A phenylalanine on a β-strand marks this site on the target, a MoaD/ThiS family protein from Pyrodictiaceae. Aliphatic side chains accompany it, with charged residues around the edges. The binder was a nanobody of 116 residues.

Target sequence: MSSCNTVWCLVLPRVKVVLFAVFREVAGWREKEVYVEDNVTVGELVDRILRDNPKLREVVEELRQKGFDYIVLVNGRHVDYLENRWNYILREGDRIAILPPAGGG

Starting nanobody: QVQLVESGGGLVQPGGRLRLSCAASGFTVPILYMQWYRQSPGTERELVAAIVIAFPITDYGDSVKGRFTISRDNAKTTVYLEMNSLKPEDTATYYCSADTSAGDYWGRGTQVTVSS

The predicted pose of the binder on its target:
């Protein structure tokens, strides 16, 4: 997922993706501003993040094999509490956090 | 009026400790994450610690793990940074930041100087 450096990006939704703890460590970055096409869902964005960050994807898969799933917040709300859940369409200014499971320590 | 006010900085000897506070006021939308960044002259700003408001998840920069602890008073919009075992390399201006869906906000910073 690359940043957009052109004038037309001023009309695309811009969102901010934030990684915490082990996810930040293995991905090598904490936050990125991402310009997305119209009608891209939070599910599609997370898939792109994992595809573009193989070490992060590996840690996520290891957690899933142990019965733990990662947490996604859209503007502070867990994706499972959104009306459209993973099909929530991203909007300008959205803040997306991808977090490891709590209490796993 | 939205404000983030840092306090608790100062001069301390190596091995010493300090507690920074960041008081948030005037926010009309929920604060999603709060964090501490630091910057020394000639360097880029780096993450020190972060906390998620809705979940008990924290994060720390590699150079401060095990020495610094971030916490929050849930009854008040104040975030703390407990700094132990301070080193000269920790000398920097420390900035508090709050992320919201309406924008990112920054304090003016507080100076921490670790010197013998």
């Amino acid at each position: 997922m690359s940043s957009c450096n052109t004038v037309w990006c001023l009309v695309l939704p811009r969102v901010k993706v934030v990684l915490f703890a082990v996810f930040r460590e293995v991905a090598g970055w904490r936050e990125k501003e991402v310009y997305v096409e119209d009608n891209v869902t939070v599910g599609e964005l997370v898939d792109r993040i994992l595809r573009d960050n193989p070490k992060l994807r590996e840690v996520v898969e290891e957690l899933r094999q142990k019965g733990f799933d990662y947490i996604v917040l859209v503007n502070g709300r867990h994706v499972d509490y959104l009306e459209n859940r993973w099909n929530y369409i991203l909007r300008e200014g959205d803040r997306i956090a991808i977090l490891p499971p709590a209490g796993g320590g | 009026q939205v404000q983030l006010v840092e306090s608790g900085g100062g001069l301390v000897q190596p091995g010493g400790r300090l507690r920074l506070s960041c008081a948030a006021s005037g926010f009309t939308v929920p604060i999603l994450y709060m964090q501490w960044y630091r910057q020394s002259p000639g360097t880029e700003r780096e993450l020190v610690a972060a906390i998620v408001i809705a979940f008990p998840i924290t994060d720390y920069g590699d150079s401060v793990k095990g020495r610094f602890t971030i916490s929050r008073d849930n009854a008040k919009t104040t975030v703390y940074l407990e700094m132990n075992s301070l080193k000269p390399e920790d000398t920097a201006t420390y900035y508090c930041s709050a992320d919201t869906s309406a924008g990112d906000y920054w304090g003016r910073g507080t100076q921490v100087t670790v010197s013998s």

Numbering is sequential along each chain, rather than following an antibody scheme. All structures and binding outcomes here were computer predictions, judged by how a model scored the interface, and none was measured.

At the start, the nanobody's Tyr33 in CDR1 and Ala50, Val52, Ile57 and Asp59 in CDR2 gathered around that phenylalanine, the target's Phe20. Framework residues met the target's Arg24, Glu25 and Arg30, while CDR3 reached its Lys16 and Arg95. Each new design was made from the best one so far, the working design, and compared with it. All mutations were in the nanobody.

## Design 1: I57L

I57L, in CDR2, was predicted to be neutral, so it was not kept. Like isoleucine, leucine lay against the target's Phe20 and Leu99, and it also reached Pro100. Nearby, the nanobody's Phe55 gained contact with Leu99 as Val52 lost it, and Asp59 stopped packing against the target's Arg24. The gains and losses apparently balanced.

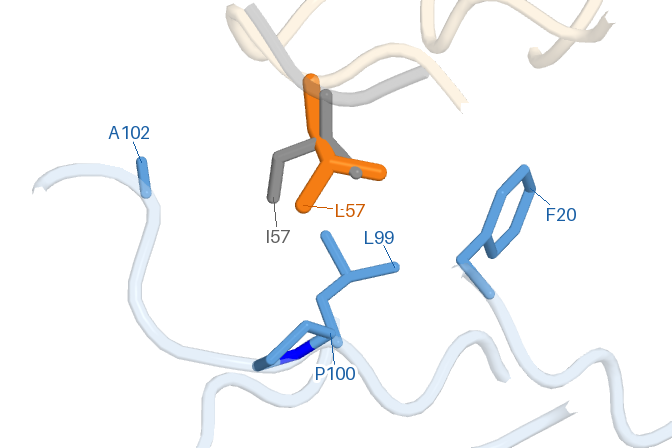
I57L near the target's Phe20, Leu99 and Pro100, with the old side chain gray, the new one orange and target residues blue. Each close-up shows one of several predicted models, with close polar atoms joined by dashes; the discussion ignores those that don't recur across predictions.

## Design 2: D59L

With D59L, in CDR2, the nanobody was predicted to bind far worse and had no reliable pose. Aspartate had packed against the target's Phe20, Ala21 and Arg24, hydrogen-bonded to the Ala21 backbone and formed a salt bridge with Arg24. Leucine's side chain can make neither polar interaction, which probably outweighed any relief of repulsion from the target's Glu25.

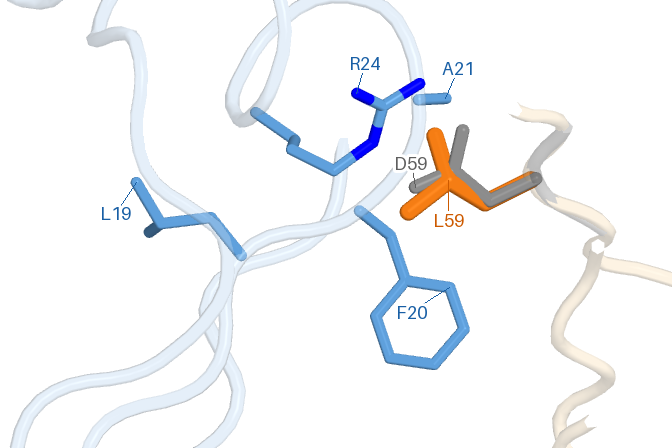
D59L laid onto the earlier pose, beside the target's Phe20, Ala21 and Arg24.

## Design 3: Q35W, D99Q

Q35W in CDR1 and D99Q in CDR3 were together predicted to be strongly deleterious. Tryptophan packed against the target's Val18, Phe20 and Arg30 but gave up glutamine's hydrogen bond to Arg30, and the nanobody's Leu47 lost that arginine too. Gln99 traded a salt bridge with the target's Lys16 for hydrogen bonds to Glu31 and Arg95. The new contacts seemingly could not replace the old.

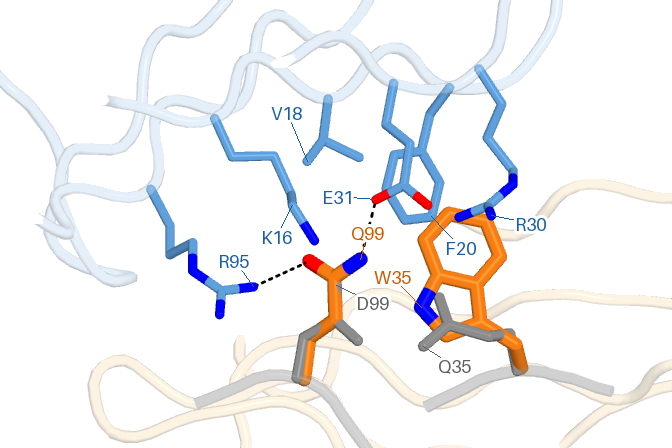
Q35W and D99Q among the target's Lys16, Phe20, Arg30, Glu31 and Arg95.

## Design 4: D59I

D59I was far inferior by the score, and the complex could not be modelled with confidence. Isoleucine branches differently from leucine but is equally unable to pair with the target's Arg24 or the Ala21 backbone. Two single mutations now suggested that hydrophobic packing was not enough here.

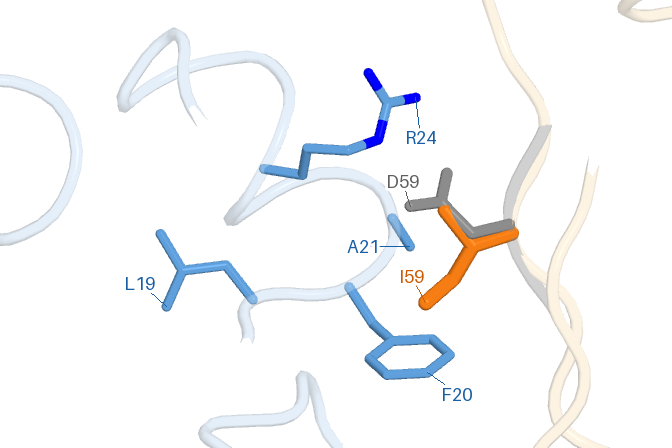
D59I superposed on the earlier pose, with the target's Phe20, Ala21 and Arg24.

## Design 5: A50G, I57K, D59P

The CDR2 mutations A50G, I57K and D59P gave a design predicted to bind much worse, with no dependable placement. All three original residues had touched the target's Phe20. Glycine removed a methyl group, lysine brought charge to a hydrophobic contact, and proline eliminated the carboxylate. Any of these could have contributed.

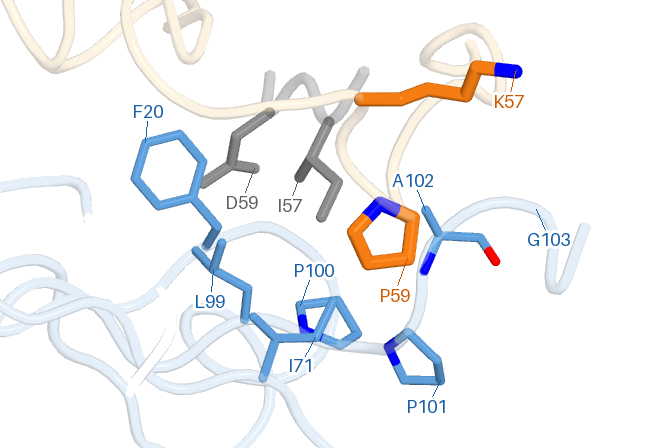
I57K and D59P overlaid on the earlier pose, near the target's Phe20, Leu99 and Pro100.

## Design 6: Q35E, A50M, I51M

Combining Q35E in CDR1 with A50M and I51M in CDR2 was predicted to be highly deleterious. The pose was uncertain. Glutamate might in principle have suited the target's Arg30, glutamine's former partner, but methionine may have been too large for Ala50's place against the target's Phe20. Ile51 had only grazed that ring.

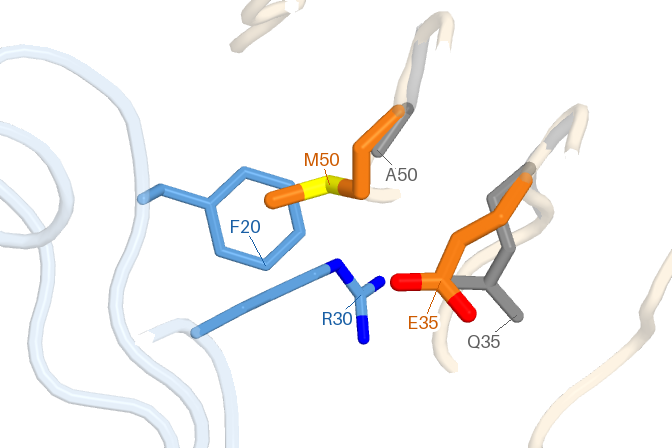
Q35E and A50M placed on the earlier pose, beside the target's Phe20 and Arg30.

## Design 7: G103D, D104I

G103D and D104I, both in CDR3, left the design far inferior by the score and without a convincing pose. Asp104 had formed salt bridges with the target's Lys16 and Arg95, whereas Gly103 had scarcely touched Arg95. Moving the charge by one position may have misdirected it, or the loop may have needed glycine's flexibility.

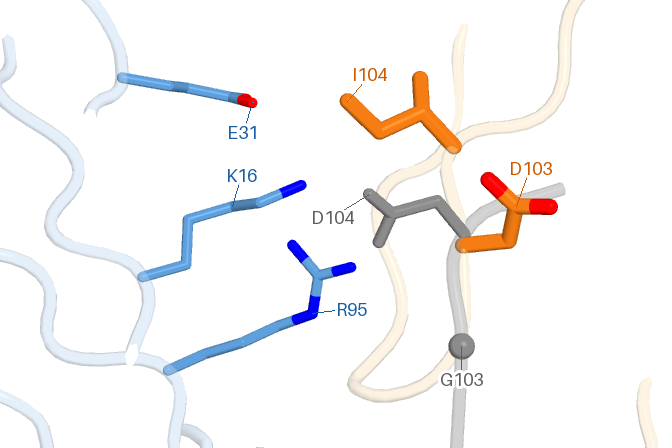
G103D and D104I with the target's Lys16, Glu31 and Arg95.

## Design 8: Y33S, I57L, G103N

A nanobody carrying Y33S, I57L and G103N, one in each CDR, was predicted to bind far worse. No trustworthy complex emerged. Since I57L alone had been neutral, suspicion fell on the other two. Serine removed the ring that had rested on the target's Phe20 and Ala97, and asparagine may have constrained CDR3.

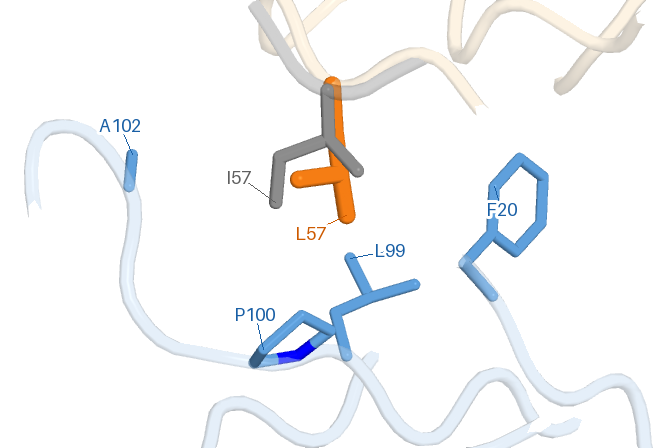
I57L laid onto the earlier pose, near the target's Phe20, Leu99 and Pro100.

## Design 9: F55V, I57V

F55V and I57V, in CDR2, were predicted to be beneficial, and this became the working design. Phe55 had packed against the target's Ile71 and Leu73, while valine only brushed Leu73 and Leu99. Val57 kept the target's Phe20 and Leu99 and added its Ala102. Smaller side chains may have let the loop settle more comfortably, though neither mutation was tested alone.

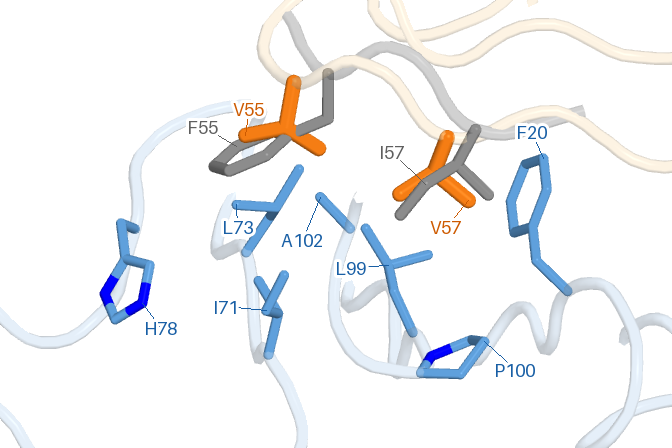
F55V and I57V among the target's Phe20, Ile71, Leu73, Leu99 and Ala102.

## Design 10: L32M, D59N, T100P

L32M, D59N and T100P, spanning the three CDRs, together scored as far inferior and yielded no reliable pose. Asparagine has aspartate's size but cannot form a salt bridge with the target's Arg24. Proline could have disrupted Thr100's backbone hydrogen bond to the target's Arg95, and methionine replaced a leucine that lay against Asn75 and Arg95.

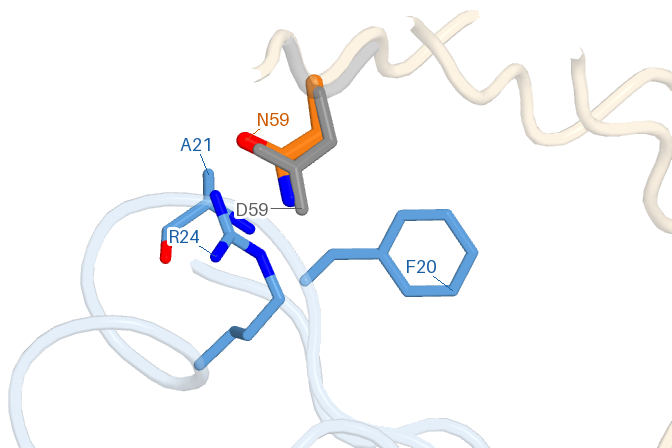
D59N superposed on the earlier pose, beside the target's Phe20, Ala21 and Arg24.

## Design 11: L32I

L32I, in CDR1, was predicted to bind better and was carried forward. Isoleucine retained the target's Asn75 and Arg95 and added Gly76. The nanobody's Tyr33 also gained a hydrogen bond to the target's Glu31, and its Ser101 came against Asn75. The altered branching seemed to improve the fit beyond position 32 itself.

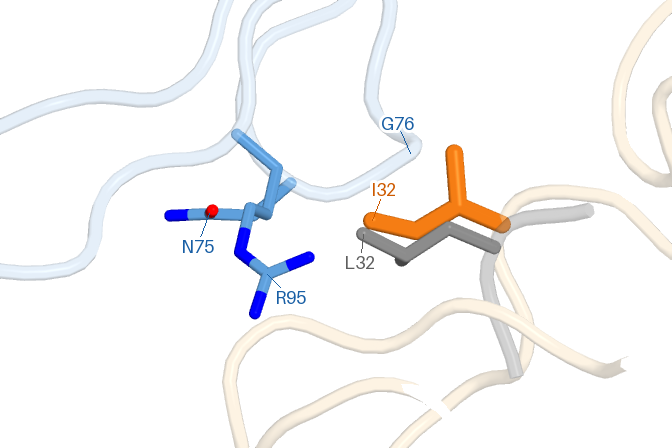
L32I against the target's Asn75, Gly76 and Arg95.

## Design 12: A54P, D59E, D104Y

A54P and D59E in CDR2, with D104Y in CDR3, were predicted to be severely deleterious. The nanobody could not be placed confidently. Ala54 and Asp104 had made only marginal contacts in this working design. Glutamate kept the charge at 59, but its extra length may have spoiled the geometry with the target's Ala21 and Arg24, although proline or tyrosine could also have been responsible.

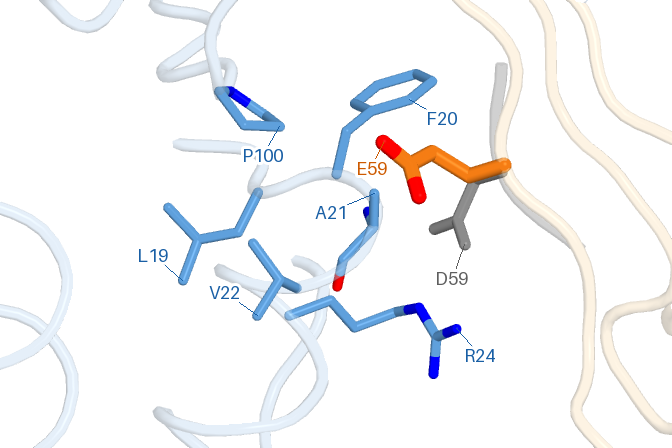
D59E overlaid on the earlier pose, with the target's Phe20, Ala21 and Arg24.

## Design 13: V29G, Y33W

With V29G and Y33W in CDR1, the design was predicted to bind worse. Tryptophan kept the target's Val18 and Phe20 and added Arg95 and Ala97, but lost tyrosine's hydrogen bond to Glu31. Neither residue at 29 made a lasting target contact. Glycine may have loosened the loop, but the contacts did not settle the cause.

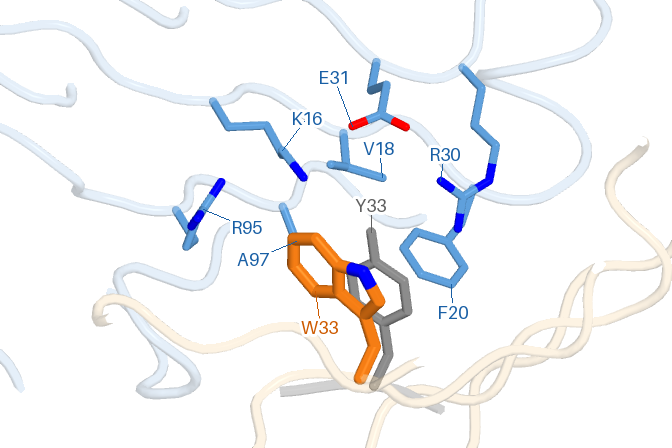
Y33W among the target's Val18, Phe20, Glu31, Arg95 and Ala97.

## Design 14: I32L, Y33W, A102I

I32L and Y33W in CDR1, plus A102I in CDR3, were superior by the score, and all three entered the working design. Leu32 gave up the target's Gly76, tryptophan again spanned Val18, Phe20, Arg95 and Ala97, and Ile102 just grazed Arg95. Elsewhere, the nanobody's Val55 gained packing on the target's Leu73, while Val57 lost Phe20, Ser101 lost Asn75 and Asp99 lost a salt bridge to Arg95. The broad indole plausibly helped, but its different outcomes in designs 13 and 14 showed that the accompanying mutations mattered.

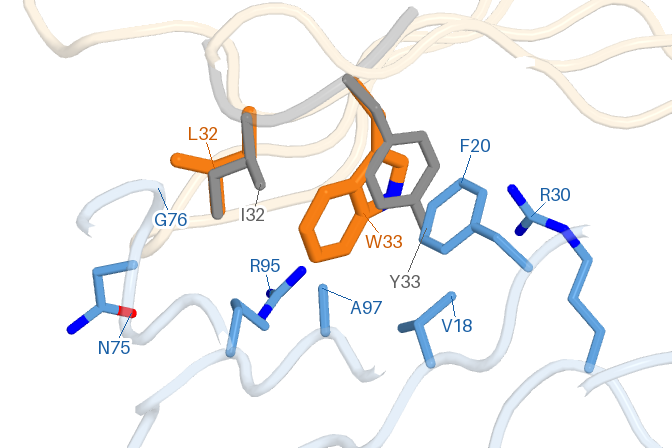
I32L and Y33W with the target's Val18, Phe20, Asn75, Arg95 and Ala97.

## Design 15: L32D, W33Y

L32D and W33Y, in CDR1, were predicted to bind much worse. Aspartate touched the target's Asn75 but not Arg95, and tyrosine covered only Val18 and Phe20. The nanobody's Asp99 regained its salt bridge to Arg95, but Tyr37 and Pro56 lost the target's Arg30 and Ala102, respectively. Tyrosine had served in earlier working designs, making a charge at the hydrophobic position 32 the likelier problem.

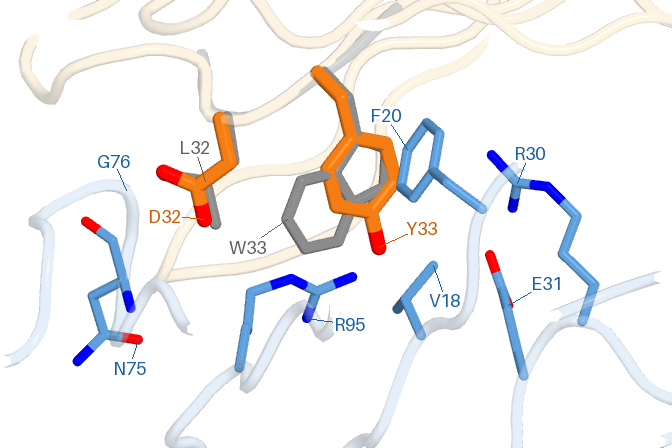
L32D and W33Y near the target's Val18, Phe20, Asn75 and Arg95.

## Design 16: T100S

T100S, in CDR3, left predicted binding about the same and was not adopted. The hydrogen bond to the target's Arg95 survived, as expected for one made through the nanobody's backbone. Its Trp33 lost contact with that arginine, apparently at little cost.

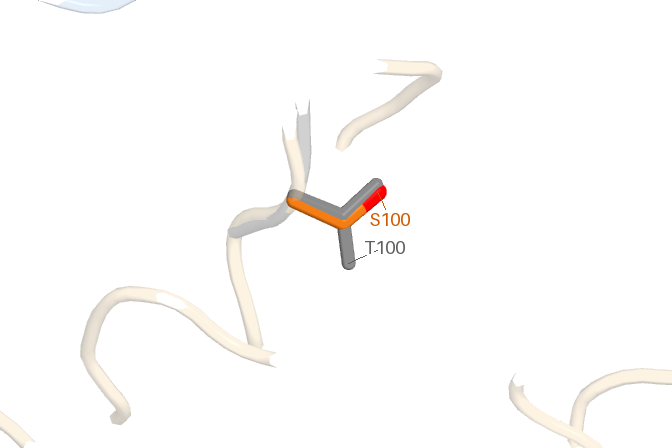
T100S, with no target residue close enough to be drawn.

## Design 17: D59L, G103L

D59L in CDR2 and G103L in CDR3 were jointly far inferior by the score, with no credible pose. Gly103 had only skimmed the target's Arg95. Losing aspartate's bonds to the target's Ala21 and Arg24 was a sufficient likely explanation, given design 2.

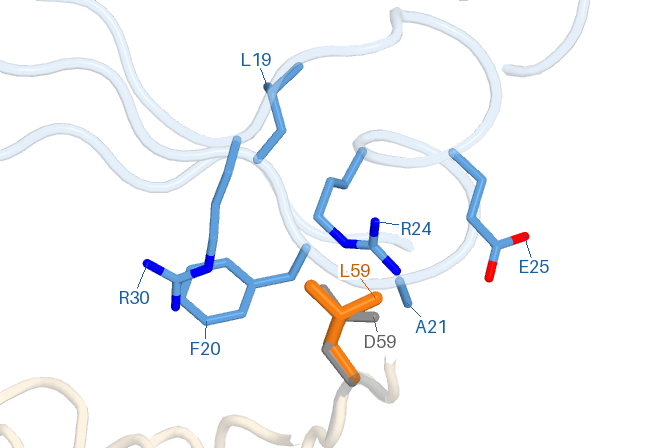
D59L placed on the earlier pose, beside the target's Phe20, Ala21, Arg24 and Glu25.

## Design 18: D59Y, D99Q, D104Y

D59Y in CDR2, together with D99Q and D104Y in CDR3, was predicted to be strongly deleterious. The pose was again unresolved. These mutations removed the carboxylates that had paired with the target's Arg24, Lys16 and Arg95, probably costing much more than was gained by easing repulsion from its Glu25 and Glu31.

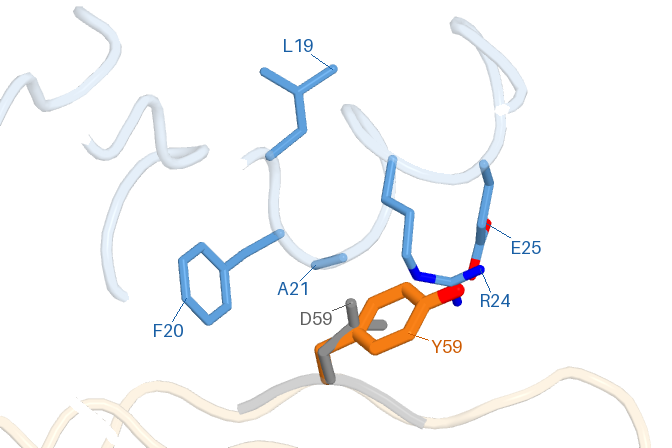
D59Y superposed on the earlier pose, with the target's Phe20, Ala21, Arg24 and Glu25.

## Design 19: W33L, V52F

W33L in CDR1 and V52F in CDR2 produced a nanobody predicted to bind far worse, without a secure pose. Both original residues had packed against the target's Phe20. Leucine probably could not cover the indole's footprint, while phenylalanine may have crowded valine's place against the target's Phe20 and Leu99.

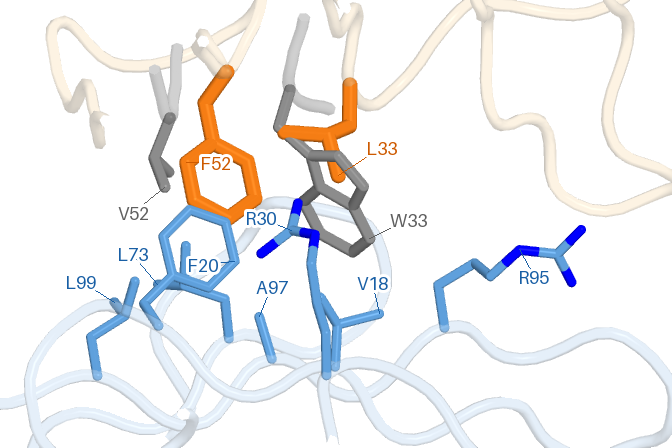
W33L and V52F laid onto the earlier pose, among the target's Val18, Phe20, Ala97 and Leu99.

## The overall best design

Design 14 finished best, with a confidently modelled interface, and was predicted to bind far better than the starting nanobody. It carried Y33W, F55V, I57V and A102I, with position 32 back at leucine.

Final nanobody: QVQLVESGGGLVQPGGRLRLSCAASGFTVPILWMQWYRQSPGTERELVAAIVIAVPVTDYGDSVKGRFTISRDNAKTTVYLEMNSLKPEDTATYYCSADTSIGDYWGRGTQVTVSS

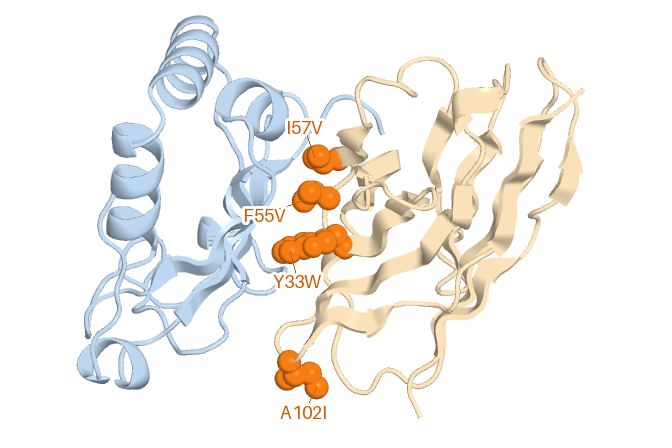
The final complex, with the target pale blue, the nanobody pale orange and side chains that differ from the start as orange spheres.

## What this target wants

The predictions favored a hydrophobic center fitted around the target's Phe20. On the nanobody, this meant a large aromatic at 33, the compact Ala50 and Val52, and valines at 55 and 57 toward the target's Leu73 and Leu99. Leucine or isoleucine suited position 32, against the target's Asn75 and Arg95.

Around that center, they favored specific polar partners. The clearest was the nanobody's Asp59, bonded to the target's Arg24 and Ala21 backbone; every design replacing it was predicted to bind far worse. The best design also kept Gln35 and Tyr37 for the target's Arg30, Lys65 for Glu25, Asp99 for Lys16, and Asp104 for Lys16 and Arg95. Position 100 accepted threonine or serine.

Above all, the predictions argued against a hydrophobic residue at 59. More tentatively, since these mutations came in combinations, they disfavored added bulk at 35, 50 or 52, a nonaromatic residue at 33, charge at 32 or 57, and replacing Gly103 or the CDR3 aspartates.